# Side-chain changes in a minibinder against a helicase-associated domain-containing protein

The target was a helicase-associated domain-containing protein from Flavobacteriaceae, or possibly one domain of it.

Target sequence: MIHPQIKKSFLWSHFDFTNPQHRYVLSLAMQFGWSKIHPITGKQVADLGALDKWLKGKSKIGQSPVLKPLMEMTPTETSRIIVALENMVAKKHEA

Starting binder sequence: LSKAKKEMLRLAKKIRKRVLKYNGEEASPTLDKAEKFLEGIAKVASDKKVEKIVKTFKKLLKMSDEKLAEESAEFMQILYDEFGDAVKRAQ

Every structure and every effect on binding described here was computed, and none was measured.

## Round 1: E26S

Replacing E26 in the binder's second helix with serine left predicted affinity about the same as in the starting design. The glutamate had only grazed target S13, whereas the serine hydrogen-bonded to it. Elsewhere, binder Y22 lost its packing against target K7, so the two effects may have cancelled. The starting design remained the baseline.

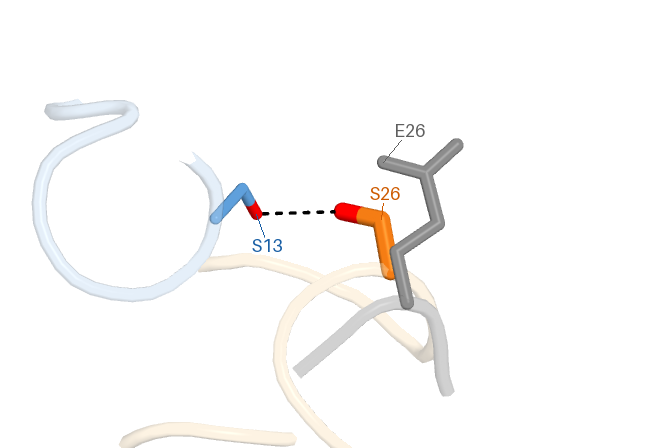
E26S beside target S13, with the old side chain in gray, the new one in orange and the target in blue. These views use one predicted model apiece and draw its polar contacts as dashes; a bond that most other predictions lack is treated as absent in the text.

## Round 2: N23E

N23E, in the binder's first helix, brought a large predicted gain. The asparagine had hardly reached target L11 and W12. The glutamate lay against target F10 and W12 and hydrogen-bonded to the backbone of L11, W12 and S13, as well as to the S13 side chain. A longer side chain ending in a carboxylate is well suited to collecting backbone NH groups, which probably explains the result.

Binder A27 and K33 also gained contacts with target S13 and T18, respectively, while binder Y22 left target K7 and binder E71 lost a hydrogen bond to target H38. The change was carried forward as the new baseline.

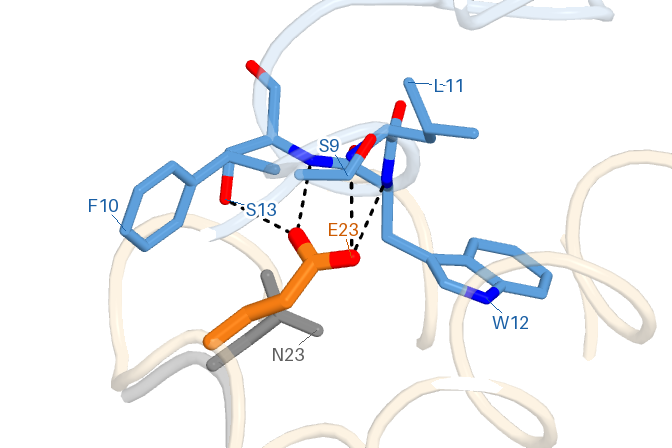
N23E with target S9, F10, L11, W12 and S13.

## Round 3: L60E

With L60E in the third helix, the binder was inferior to the baseline by the score. The leucine had rested against I40 in a target loop, but the glutamate only brushed I40 and nearby H38. The likely cost was the loss of hydrophobic packing, together with a charge placed beside a nonpolar side chain. Binder E71 also lost its salt bridge to target K36. Leucine was retained.

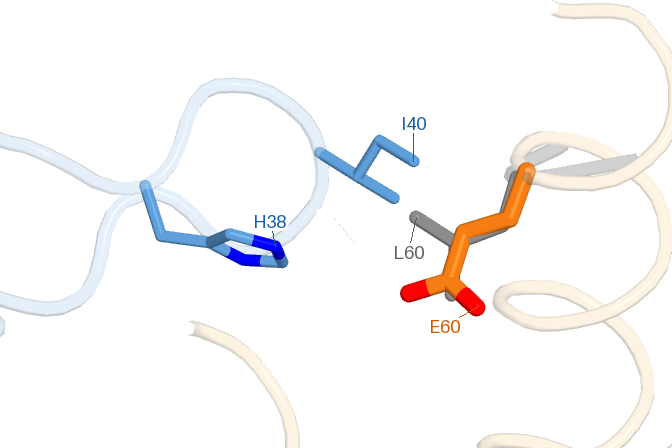
L60E next to target H38 and I40.

## Round 4: Q77F

Predicted affinity was higher when Q77, in the binder's fourth helix, became phenylalanine. The glutamine had touched target L26, V45 and A46 and hydrogen-bonded to the A46 backbone. The ring kept L26 and exchanged the rest for target F15, D16, F17, R23 and L48. Covering this largely nonpolar patch was apparently worth more than the hydrogen bond. Q77F joined N23E in the baseline.

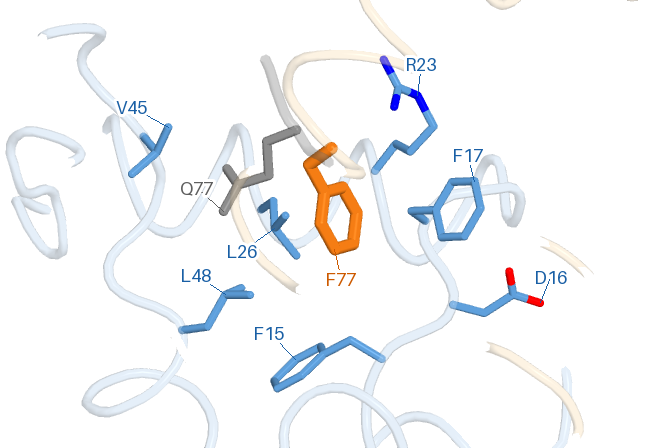
Q77F among target F15, D16, F17, R23, L26, V45 and L48.

## Round 5: A73L

One turn back along the same binder helix, A73L gave a predicted gain. The alanine had already contacted target L11 and W12, and the leucine kept both while extending to target L48. A larger aliphatic side chain probably filled the space beside L11 and W12 better than a methyl group could. The gain came even though binder E23 and A27 each gave up a hydrogen bond to target S13. A73L was added to the baseline.

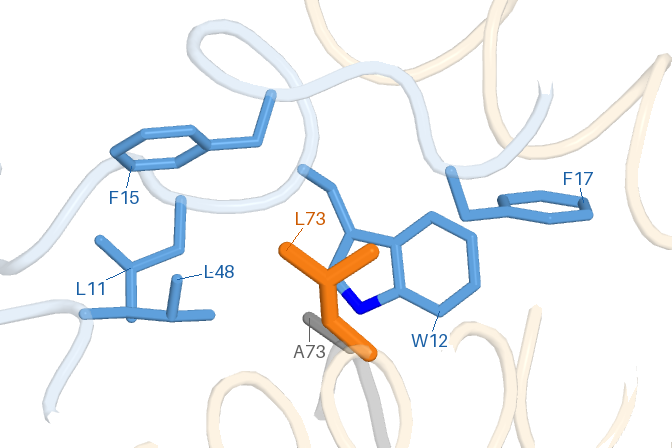
A73L with target L11, W12, F15, F17 and L48.

## Round 6: E71R

Reversing a charge in the binder's fourth helix with E71R produced neither a predicted gain nor a loss. Arginine preserved the backbone hydrogen bond to target H38 and the packing against H38 and P39, but put a positive charge near target K36, where the glutamate had made a salt bridge. Binder E74 formed its own bridge to K36, which may have compensated. The baseline kept E71.

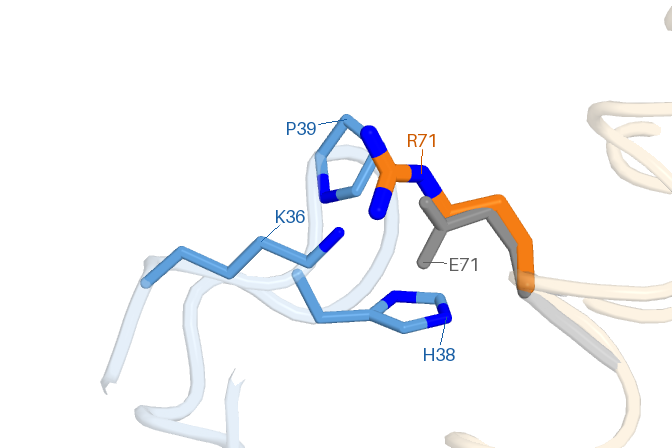
E71R near target K36, H38 and P39.

## Round 7: I78M

I78M, also in the fourth helix, left the binder level with the baseline by the score. Isoleucine and methionine both lay against target H38, T41, K43 and V45, suggesting that this surface accepted either a branched or a flexible hydrophobic side chain of similar size. The change was not kept.

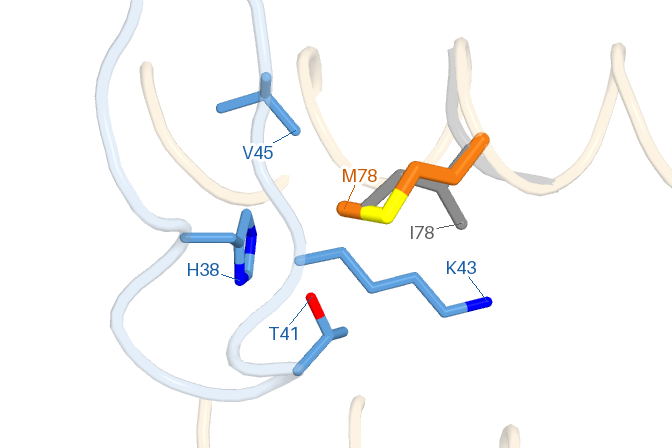
I78M against target H38, T41, K43 and V45.

## Round 8: S72I

Predicted affinity hardly moved with S72I in the binder's fourth helix. The serine's hydrogen bond to target W12 gave way to nonpolar packing against the same residue. Meanwhile binder A27 lost contact with W12, and binder E23 lost its bond to the target S13 backbone. The exchange seems to have been roughly even, and serine stayed.

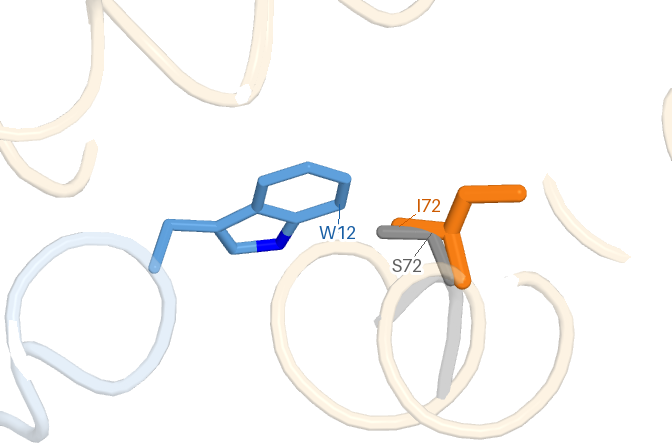
S72I beside target W12.

## Round 9: Y22L

In the binder's first helix, Y22L made no appreciable difference to predicted affinity. The tyrosine had packed against target K8 and made hydrogen bonds with K8 and S9, while the leucine had no consistent contact with the target. Binder E23 and A27 regained their bonds to target S13, and binder L73 reached target F15. Either these offset the loss or the tyrosine had contributed little. The baseline was unchanged.

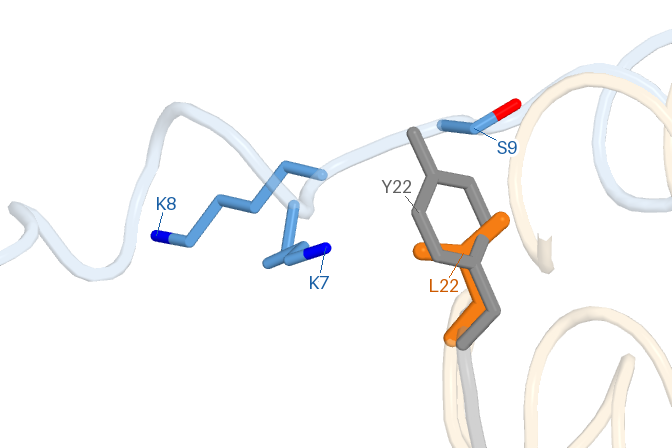
Y22L alongside target K7, K8 and S9.

## Round 10: E74L

A binder carrying E74L in its fourth helix was neither superior nor inferior by the score. Like the glutamate, the leucine contacted target V45 and L48, but it no longer touched target K36. The aliphatic part of glutamate may already have supplied the useful packing here, leaving little for leucine to add. E74 was retained.

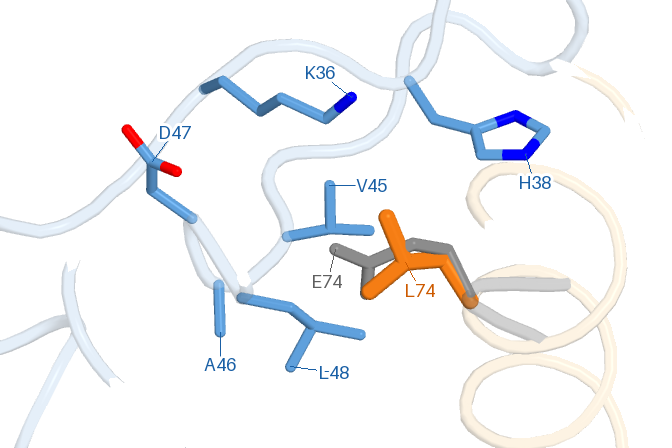
E74L with target K36, H38, V45, A46, D47 and L48.

## Round 11: D81N

Neutralizing binder D81 to asparagine, further along the fourth helix, left predicted affinity essentially where it was. The salt bridge to target R23 dwindled to a glancing contact. Ion pairs open to water often contribute little net energy, which could have been the case here. The change was not carried forward.

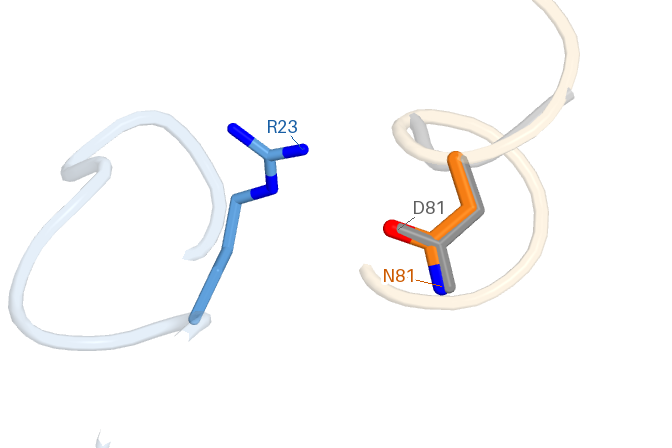
D81N opposite target R23.

## Round 12: L73V

Shortening L73 to valine in the binder's fourth helix gave a design comparable to the baseline by the score. Valine kept target L11 and W12 but fell short of L48, and the bonds from binder E23 and A27 to target S13 returned. Reaching L48 therefore appeared dispensable, and the earlier gain over alanine may have come mainly from added bulk beside L11 and W12. Leucine stayed in the baseline.

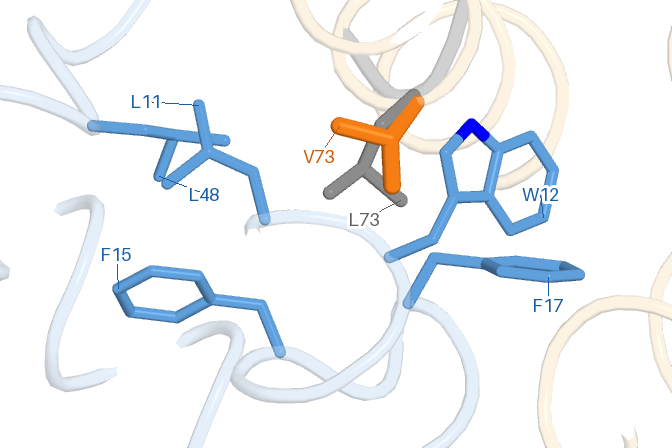
L73V among target L11, W12, F15, F17 and L48.

## Round 13: A34I

No predicted gain or loss followed from A34I in the binder's second helix. Alanine had touched both target W12 and F17, whereas the larger isoleucine touched only W12. Binder S72 lost its hydrogen bond to W12, and binder K33 gained one to target T18. The extra bulk seemed to rearrange contacts without improving the fit, and alanine was kept.

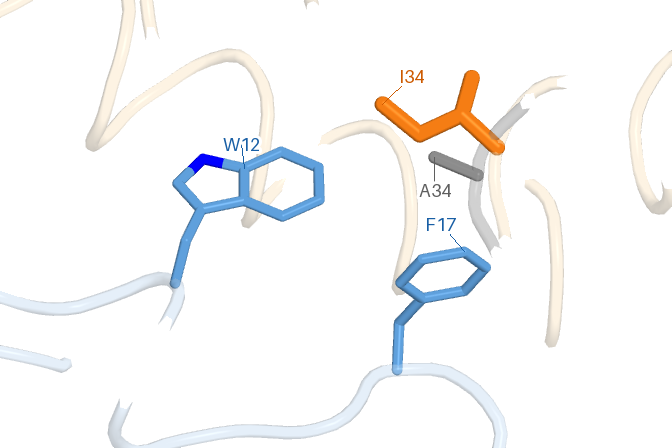
A34I next to target W12 and F17.

## Round 14: Y22R

Y22R, in the binder's first helix, roughly matched the baseline in predicted affinity. Arginine reproduced the tyrosine's packing against target K8 and its hydrogen bonds with K8 and S9. Since leucine had fared similarly without those contacts, this position probably bore little of the load. Tyrosine remained.

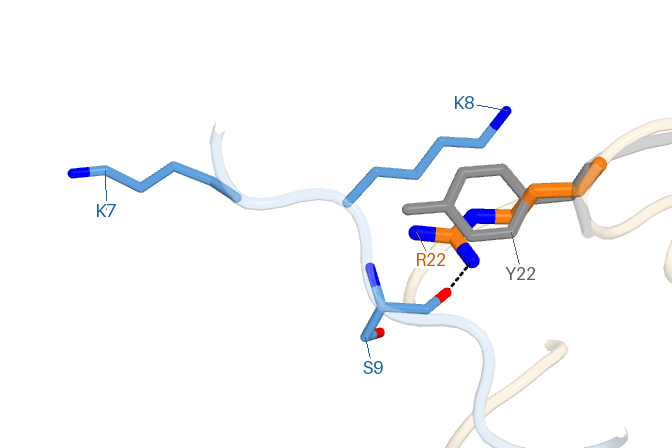
Y22R with target K7, K8 and S9.

## Round 15: T30V

Swapping a hydroxyl for a methyl with T30V, in the binder's second helix, was about neutral by the score. Threonine had hydrogen-bonded to the target W12 backbone and packed against W12 and F17. Valine lost the bond, kept the packing and added contacts with target D16 and M71, which plausibly made up the difference. The baseline kept threonine.

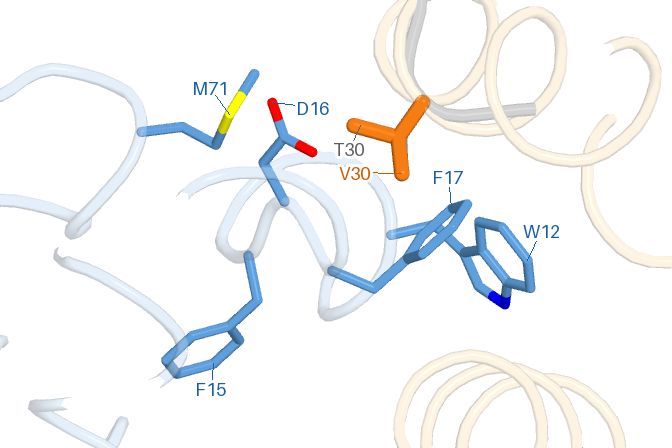
T30V near target W12, F15, D16, F17 and M71.

## Round 16: E74N

Predicted affinity was about the same with E74N in the binder's fourth helix. Asparagine gave up the glutamate's contact with target K36, stayed against target V45 and L48, and hydrogen-bonded to the target A46 backbone. All three residues tried here shared the V45 and L48 contacts, so charge apparently mattered little. The change was not adopted.

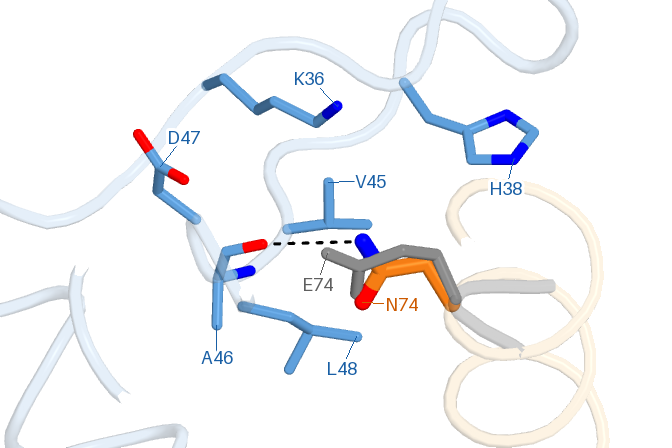
E74N with target K36, H38, V45, A46, D47 and L48.

## The final design

The best design combined N23E, Q77F and A73L. It was far superior to the start by the score, and its interface was predicted with confidence.

Final binder sequence: LSKAKKEMLRLAKKIRKRVLKYEGEEASPTLDKAEKFLEGIAKVASDKKVEKIVKTFKKLLKMSDEKLAEESLEFMFILYDEFGDAVKRAQ

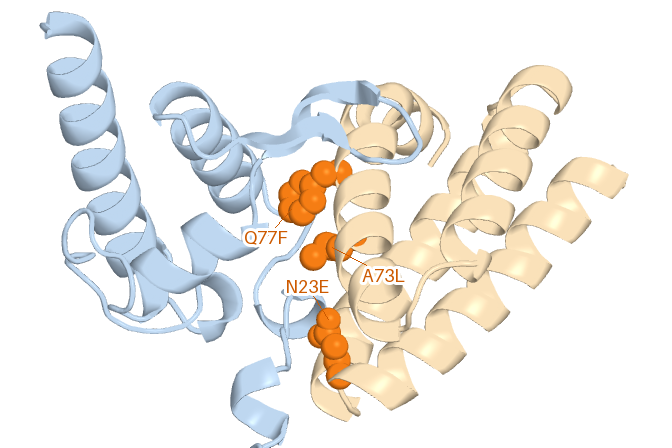
The whole final complex, with the target in pale blue, the binder in pale orange and the side chains that differ from the start as orange spheres.

## What this target wants from a binder

The modelled interface centred on target W12 and F17, with binder T30, A34 and M76 touching both, and extended to the target's stretch from H38 to L48. The predictions most strongly favored glutamate at binder position 23, within reach of the target backbone from L11 to S13. They also favored an aromatic ring at binder position 77, against target F15, F17 and L26, and an aliphatic side chain larger than alanine at binder position 73, where leucine and valine served about equally.

The predictions argued for keeping binder position 60 hydrophobic and avoiding a carboxylate there, beside target I40. Binder positions 22, 26, 30, 34, 71, 72, 74, 78 and 81 tolerated the single changes tried without benefiting from them. An isolated hydrogen bond or salt bridge generally counted for little, and extra bulk did not help everywhere. The predictions favored a polar anchor on the target backbone, supported by well-fitted nonpolar side chains on the neighbouring hydrophobic surface.